# Tuning a minibinder against an MPN domain protein

The surface this binder covers is made mostly of two helical stretches, with some neighboring loop residues and a little of one strand. Hydrophobic, polar and charged side chains all have a place on it. It belongs to an MPN domain-containing protein from Chloroflexota, and the sequence shown may be just one domain of that protein.

Target sequence: MLIISKKTAEEIIKHARDDIPNECCGILAGTENLVRGHWRVSNAEASPYRYRMDPKEFLNVNYVVEENNWEILAFYHSHTKTEAYPSDTDVRLARLVDWPGAYYLLVSLMSPESPVIRGFCITDNGVDEITIEIR

The design is an 83-residue minibinder with two main helices joined by an acidic loop.

Starting binder: MEEELNEEEEEKIEEMLKPIVMMFAKQAFVFAEEIREEKGGGSDDDDDEEEEEEFEEEIEKKYEEAREILKKEYIERKRRRAQ

Here is the predicted structure of the unmutated complex.
């Protein structure tokens, strides 16, 4: 389970909309399962099909996360034309990266007026959807 | 004259860099594989060999670029705090 504020959920959706036609990406951090901070990160691929976080921006976010004694809780990215479910590439990357304790959030704009956020735990054993609680 | 980092500062930078650089190297590898598959597995022999060497070199360059960027950012943050 991951707990995010209503404001954070709205900002993630706004980020995904702002970046159309490209995929957006970003980072959620906090303590245990409570998100306390979120950051937009530039998509270094500048692509509607792929995302890659800008390394300098990622480092700066990680610095802030460590200063607050937080942990990265999730990475998010958007799908501009497909559902909120990880692609084969998304699963492969998540398994290779294997960032400790991180979930993967997908924002789908397949129905632009009804955006969807879903979260996943991705391991060698498969993809398991997690509960996202919006407060 | 460039500023030097002491051993403790170098260790902090390496601990920060390691997971980040590994993440970006792994992403670059996956995307390179997908691009090769989209091209049909190498259209010319010479192009295939040059692409492999350029890919290996590009990974190494991205690793070193990330390391240098992060070192510079660390030094700049230290200077701003000292002021």
């Amino acid at each position: 389970m991951l707990i995010i504020s209503k404001k954070t959920a709205e900002e993630i959706i706004k980020h995904a909309r702002d970046d159309i036609p490209n995929e957006c990406c970003g980072i959620l951090a906090g303590t245990e399962n409570l998100v306390r901070g979120h950051w937009r990160v530039s998509n270094a691929e500048a692509s509607p099909y792929r995302y890659r976080m800008d390394p300098k921006e990622f480092l700066n976010v990680n610095y802030v996360v460590e200063e607050n004694n937080w942990e990265i809780l999730a990475f998010y990215h958007s799908h501009t034309k497909t559902e909120a479910y990880p692609s084969d590439t998304d699963v492969r990357l998540a398994r290779l990266v294997d960032w400790p304790g991180a979930y993967y959030l997908l924002v789908s704009l397949m129905s632009p007026e009804s955006p969807v956020i879903r979260g996943f735990c991705i391991t060698d054993n498969g993809v398991d959807e997690i509960t996202i609680e919006i407060r | 004259m460039e500023e030097e980092l002491n051993e403790e500062e170098e260790e902090k930078i390496e601990e920060m860099l390691k997971p980040i650089v590994m993440m970006f190297a792994k992403q670059a590898f996956v995307f390179a594989e997908e691009i090769r598959e989209e091209k049909g597995g190498g259209s010319d022999d010479d192009d295939d060999e040059e692409e492999e060497e350029e890919f290996e070199e590009e990974i190494e360059k991205k690793y070193e670029e990330a390391r240098e960027i992060l070192k510079k950012e660390y030094i700049e943050r230290k200077r701003r705090r000292a002021q």

Every structure and every change in binding described here is computed, and none is measured. Each mutant is made from the running best and compared with it. The starting design has no reliably predicted position on the target, so its residues begin with no contacts we can name.

1. What does E73H do in the binder's second helix? The original glutamate has no known partner on the target. Predicted binding stays about the same. The histidine removes a negative charge, but the binder still finds no dependable position, and the starting design remains the running best.

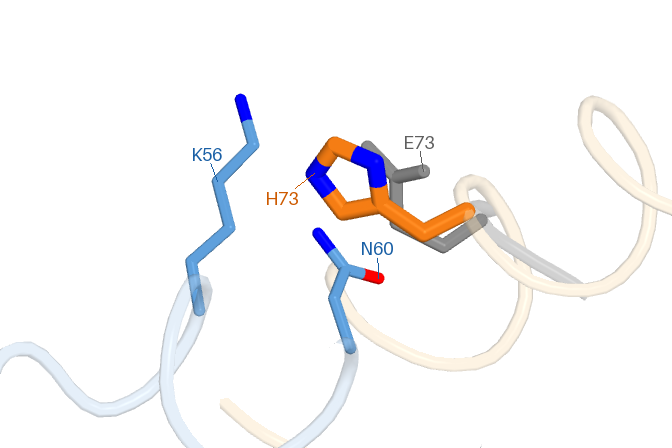
E73H near target K56 and N60, with the old side chain in gray, the new one in orange and target residues in blue. The close-ups each come from a single predicted structure, whose polar contacts are dashed; some don't hold up in repeat predictions, and the text doesn't count them.

2. How does M23F fare in the first helix? Binder M23 is a flexible hydrophobic residue with no established contacts. The mutant performs much like its parent in silico and is not kept. With the binder's placement still uncertain, there is no telling what the stiffer aromatic ring would touch.

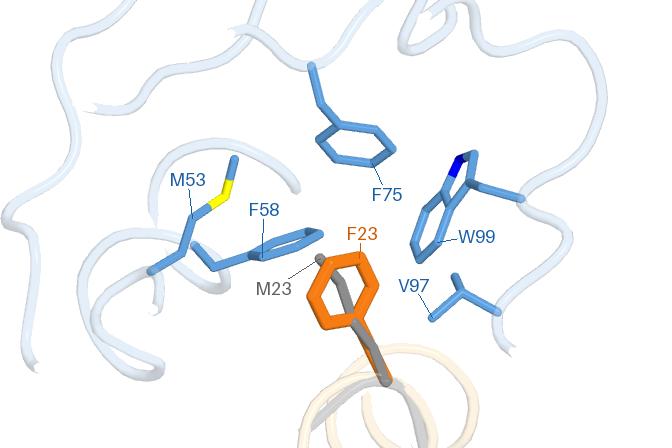
M23F with target M53, F58, F75, V97 and W99.

3. What about A28T, also in the first helix? The alanine has no assignable contact. The replacement is predicted to be harmless but no help, and it is dropped. Threonine adds a branch and a hydroxyl group without settling the binder on the target.

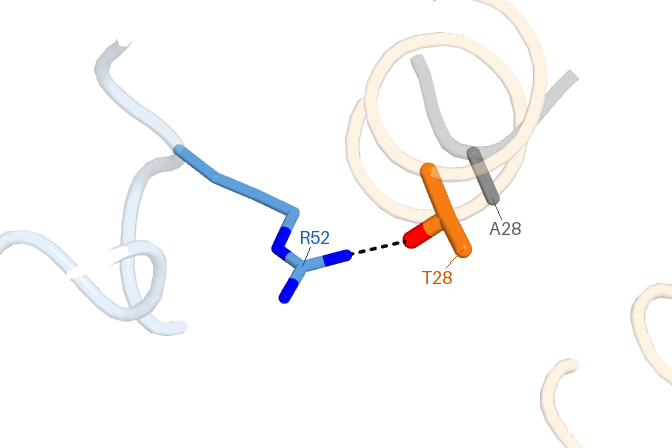
A28T beside target R52.

4. Does R77Y make a difference? This puts an aromatic ring in place of a second-helix arginine whose partners are unknown. Predicted binding hardly moves. The complex remains unresolved, and the running best stays as it is.

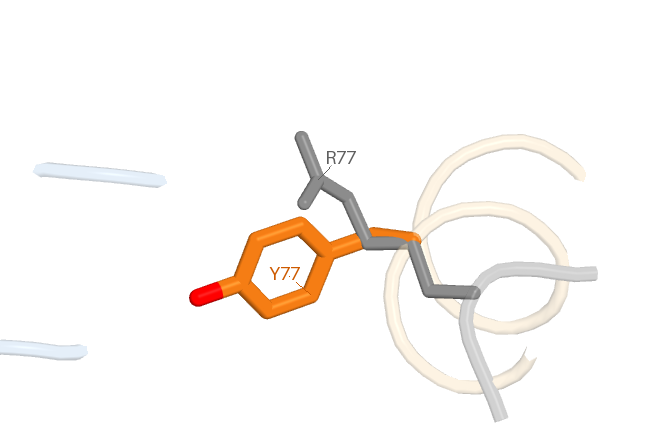
R77Y with the old binder laid onto the new pose, and no target residue near enough to draw.

5. What happens with Q27M? Binder Q27, in the first helix, cannot be tied to any target residue in the starting design. The mutant is neither a better nor a poorer predicted binder, and it is set aside. Methionine gives up the amide's hydrogen-bonding groups, but without a trustworthy complex this says little about what the position needs.

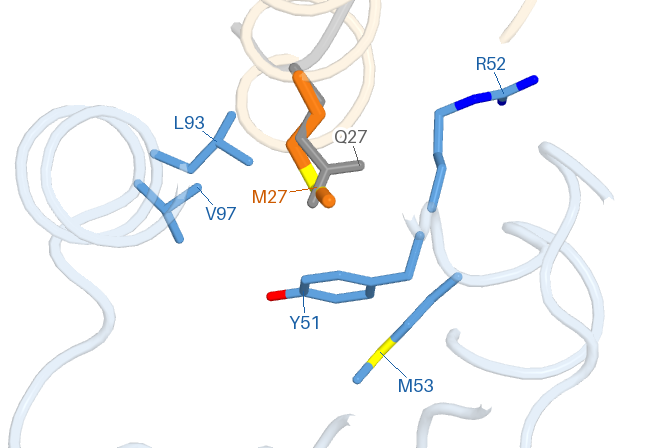
Q27M among target Y51, R52, M53, L93 and V97.

6. How do Q27N, F31M and L70R work together? The first two lie in the binder's first helix and the third in its second, and none of the original residues has defined contacts. The mutant underperforms in silico and is discarded. It too lacks a reliable position, so contacts cannot explain the drop. Shortening an amide, removing a ring and putting a charge in place of a leucine could each contribute.

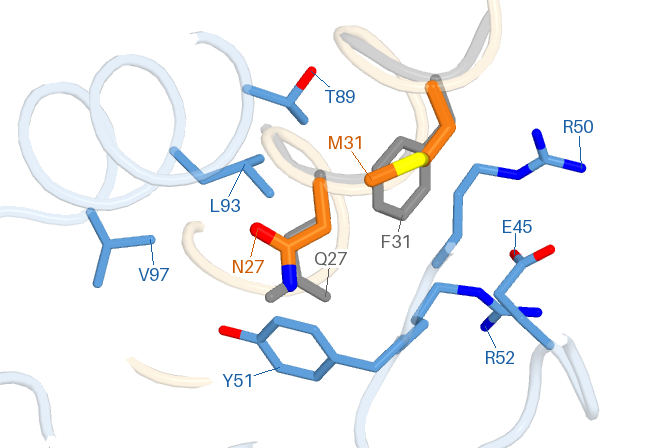
F31M and Q27N with target E45, R50, Y51, R52, T89, L93 and V97.

7. What comes of combining I20V, D45E and R77Y? The old residues sit in the binder's first helix, loop and second helix, all without identifiable partners. The set is expected to make little difference and is not carried forward. A smaller hydrophobic side chain, a longer acidic one and the tyrosine leave the placement as uncertain as before.

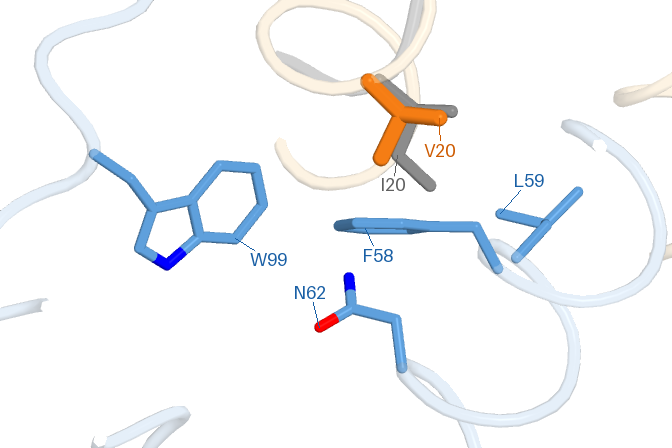
I20V with target F58, L59, N62 and W99.

8. Does E34T change the picture? Binder E34 is a first-helix glutamate with no contacts assigned so far. Predicted binding is essentially level, so the glutamate stays. The shorter, uncharged threonine brings no clear docking arrangement.

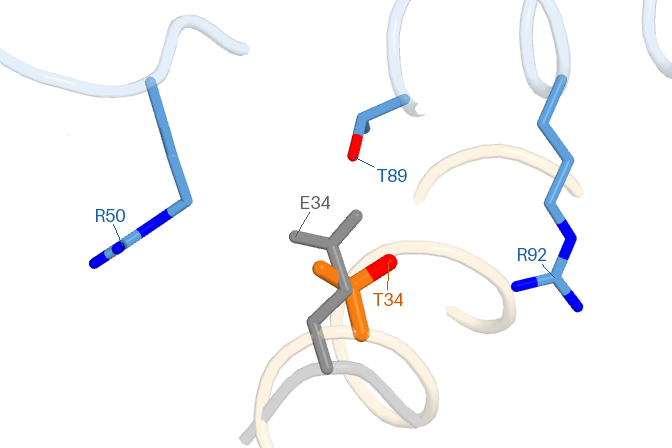
E34T near target R50, T89 and R92.

9. What does I20V do by itself? As before, the binder's isoleucine has no known partner. The replacement is expected neither to help nor to hurt. Valine is just one carbon smaller and the complex remains undefined, so the starting design is still the running best.

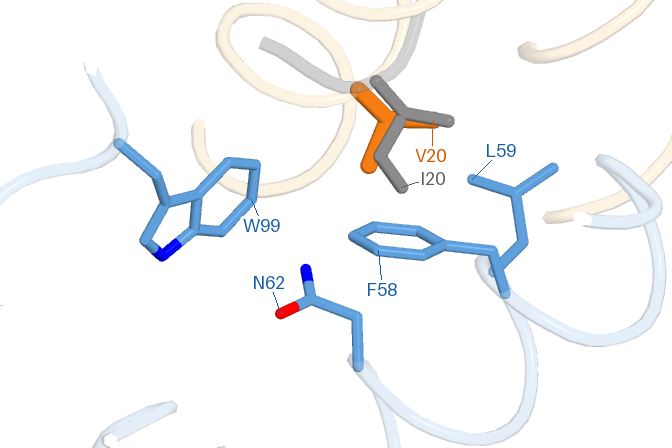
I20V alongside target F58, L59, N62 and W99.

10. How does the binder respond to F24Y, E73H and R77Y at once? These change one residue in the first helix and two in the second, none with established contacts. The combination is predicted to boost binding and becomes the running best. The binder now has a credible position. Its Y24 hydrogen bonds to target R52 and lies against R52 and P55. Its H73 touches target L59 and hydrogen bonds to N60, while its Y77 rests on target Y63 and hydrogen bonds to E67. Rings with polar groups plausibly suit this mix of greasy and polar neighbors. E73H and R77Y each did little alone, but F24Y has no solo test, so the credit belongs to the set.

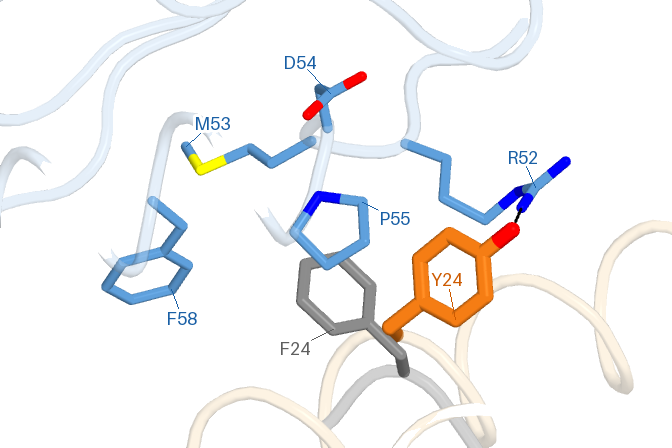
F24Y with target R52, M53, D54, P55 and F58.

11. What does I20V do in this background? Binder I20 now sits against target P55, F58, L59 and N62. The mutant is a better predicted binder, and the valine is carried forward. V20 keeps F58 and L59 but lets go of the other two, and its neighbors adjust. Binder M16 moves from target L59 to N62, binder M23 reaches target M53, and binder H73 hydrogen bonds to the backbone of target K56. The hydrogen bonds from binder Y24 to target R52 and from binder Y77 to target E67 disappear, so neither seems essential. The smaller side chain may let the helix seat more comfortably, a benefit that could only show once the binder had a place to sit.

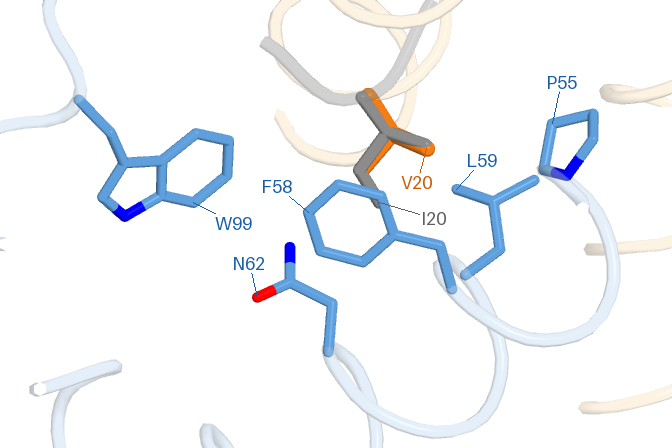
I20V among target P55, F58, L59, N62 and W99.

12. What is the effect of F55I? This phenylalanine in the binder's second helix makes no lasting contact with the target. The mutant outperforms the running best in silico and takes its place. I55 only grazes target R92, while binder K26 gains contact with target V97 and binder F31 loses target L93. These shifts do not clearly explain the gain, which may come indirectly from how the binder's helices fit together.

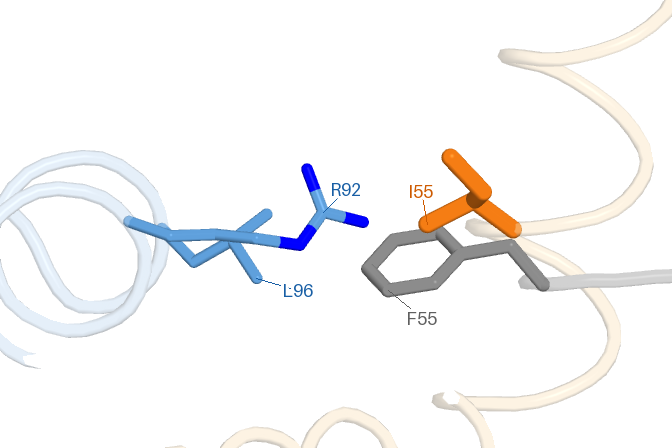
F55I with target R92 and L96.

13. What happens with K26A? Binder K26, in the first helix, lies along target L96 and V97 and hydrogen bonds to the backbone of L96. The replacement is predicted to diminish binding sharply, and the lysine stays. With alanine, the whole binder loses its reliable position. Lysine probably does two jobs here: its carbon chain covers hydrophobic side chains while its amino group reaches a backbone carbonyl. A methyl group is too short for the first and incapable of the second.

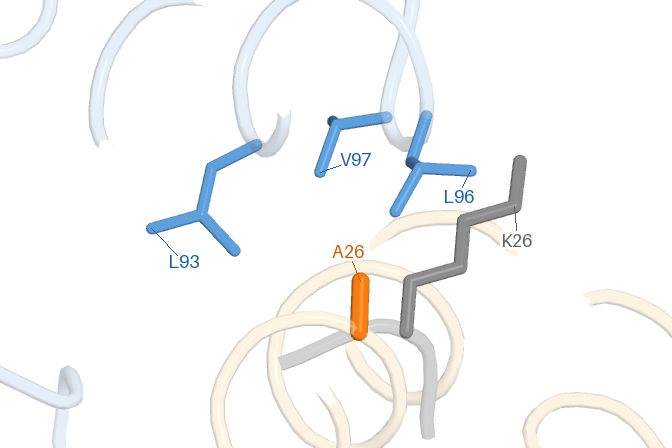
K26A beside target L93, L96 and V97.

14. How does Y24V fare? The binder's tyrosine leans on target R52 and P55. The mutant is a poorer predicted binder and is not kept. Valine still touches P55 but no longer reaches R52. A broad ring likely spans the proline and the arginine in a way that a short, branched side chain cannot.

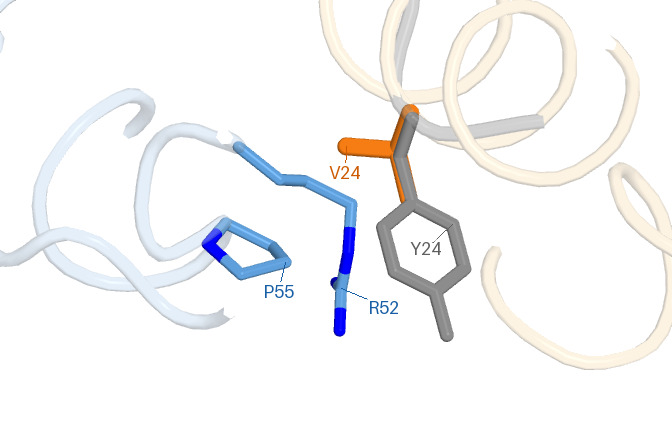
Y24V with target R52 and P55.

15. What does M23F do now? Binder M23 nestles among target M53, F58, F75, V97 and W99, a hydrophobic pocket rich in aromatic rings. The replacement is expected to help, and the mutant becomes the running best. F23 keeps the same partners, and farther along the helix binder F29 meets target L96 and binder E33 presses against target R92. A rigid ring probably fills the pocket more snugly than methionine. The same replacement made no difference in mutant 2, presumably because that binder was not yet seated.

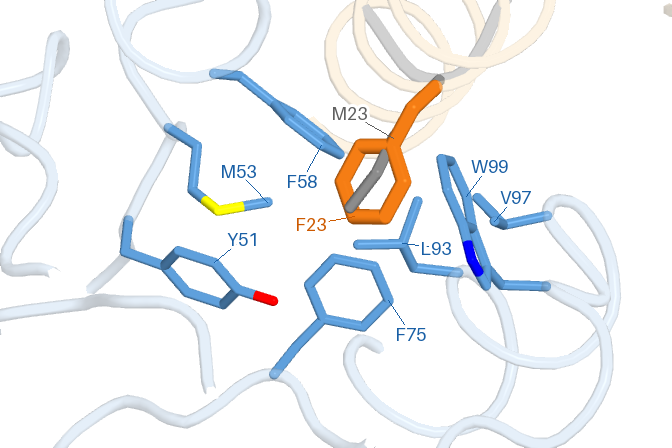
M23F among target Y51, M53, F58, F75, L93, V97 and W99.

16. What about V30A? Binder V30, in the first helix, touches only target L93. The replacement is predicted to be very harmful and is rejected. Alanine still contacts L93, but binder E33 loses both its close contact and its salt bridge with target R92. Valine's bulk may hold this part of the helix at the spacing that its neighbor needs. A short list of partners is evidently a poor guide to a residue's importance.

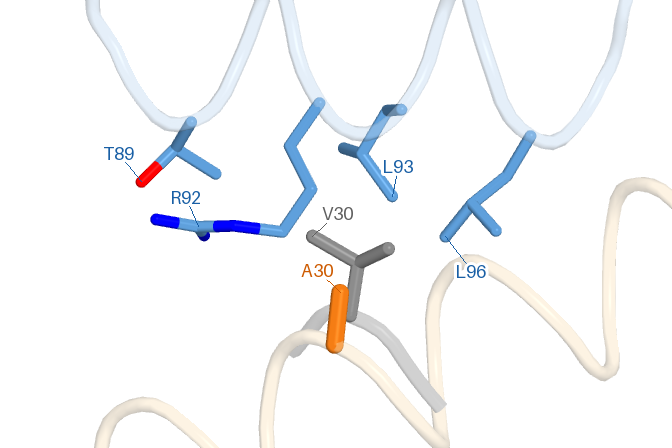
V30A with target T89, R92, L93 and L96.

17. Does K18R matter? Binder K18 belongs to the first helix and has no consistent contact with the target. The replacement is predicted to be harmless, with no gain either, so the running best is unchanged. Arginine keeps the positive charge and likewise stays clear of the target.

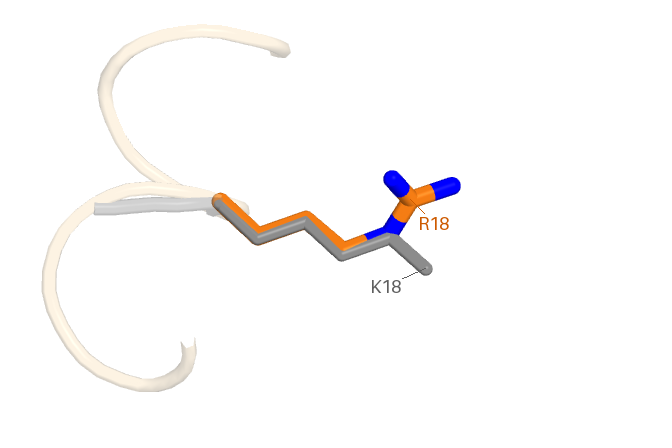
K18R, with no target residue close enough to be drawn.

18. How does Y24V behave with F23 next door? Binder Y24 still rests against target R52 and P55. The mutant underperforms in silico, and the tyrosine is retained. Valine again holds only P55, and this time binder F29 also loses target L96. The repeat supports the idea that this position needs enough reach to cover R52.

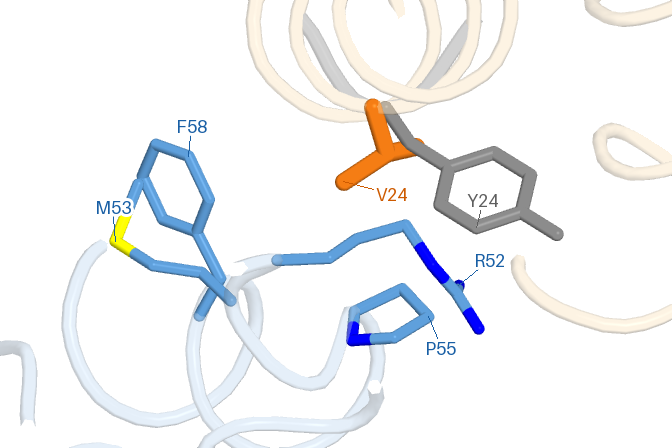
Y24V near target R52, M53, P55 and F58.

The best design overall is mutant 15, which carries I20V, M23F, F24Y, F55I, E73H and R77Y. It is a far better predicted binder than the starting design, and its interface is modelled with confidence.

Final binder: MEEELNEEEEEKIEEMLKPVVMFYAKQAFVFAEEIREEKGGGSDDDDDEEEEEEIEEEIEKKYEEAREILKKHYIEYKRRRAQ

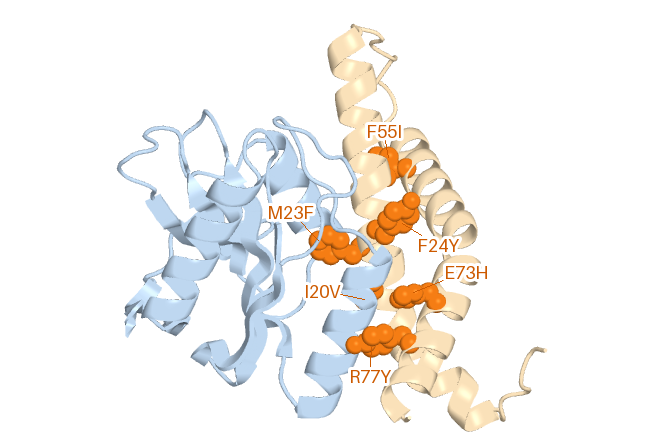
The whole final complex, with the target in pale blue, the binder in pale orange and the side chains that differ from the start as orange spheres.

So what does this target want? The predictions favor a first helix that fills its hydrophobic patch with carefully sized side chains. Phenylalanine at binder position 23 suits the pocket formed by target M53, F58, F75, V97 and W99. Valine is preferred to isoleucine at binder position 20, over target F58 and L59, and tyrosine to valine at binder position 24, across target R52 and P55. Binder K26 supplies length and a hydrogen bond donor at target L96, and binder V30 supplies bulk against target L93.

Polar contacts surround this core in the final model, though their individual worth is less well tested. Binder Q27 hydrogen bonds to the backbone of target Y51 and M53. Binder E33 forms a salt bridge with target R92, and binder E34 and E38 do so with target R50.

The second helix covers the target around L59 and Y63, using binder L70, H73, Y74 and Y77, with a salt bridge from binder R81 to target E67. The support for H73 and Y77 comes only from their combination with Y24. At the fringe, the predictions favor isoleucine over phenylalanine at binder position 55.

Above all, the predictions argue against trimming binder K26 or V30 to alanine, and they also disfavor valine at binder position 24 and the combination of Q27N, F31M and L70R. They do favor revisiting replacements that looked neutral before the binder had a settled position, as I20V and M23F both did.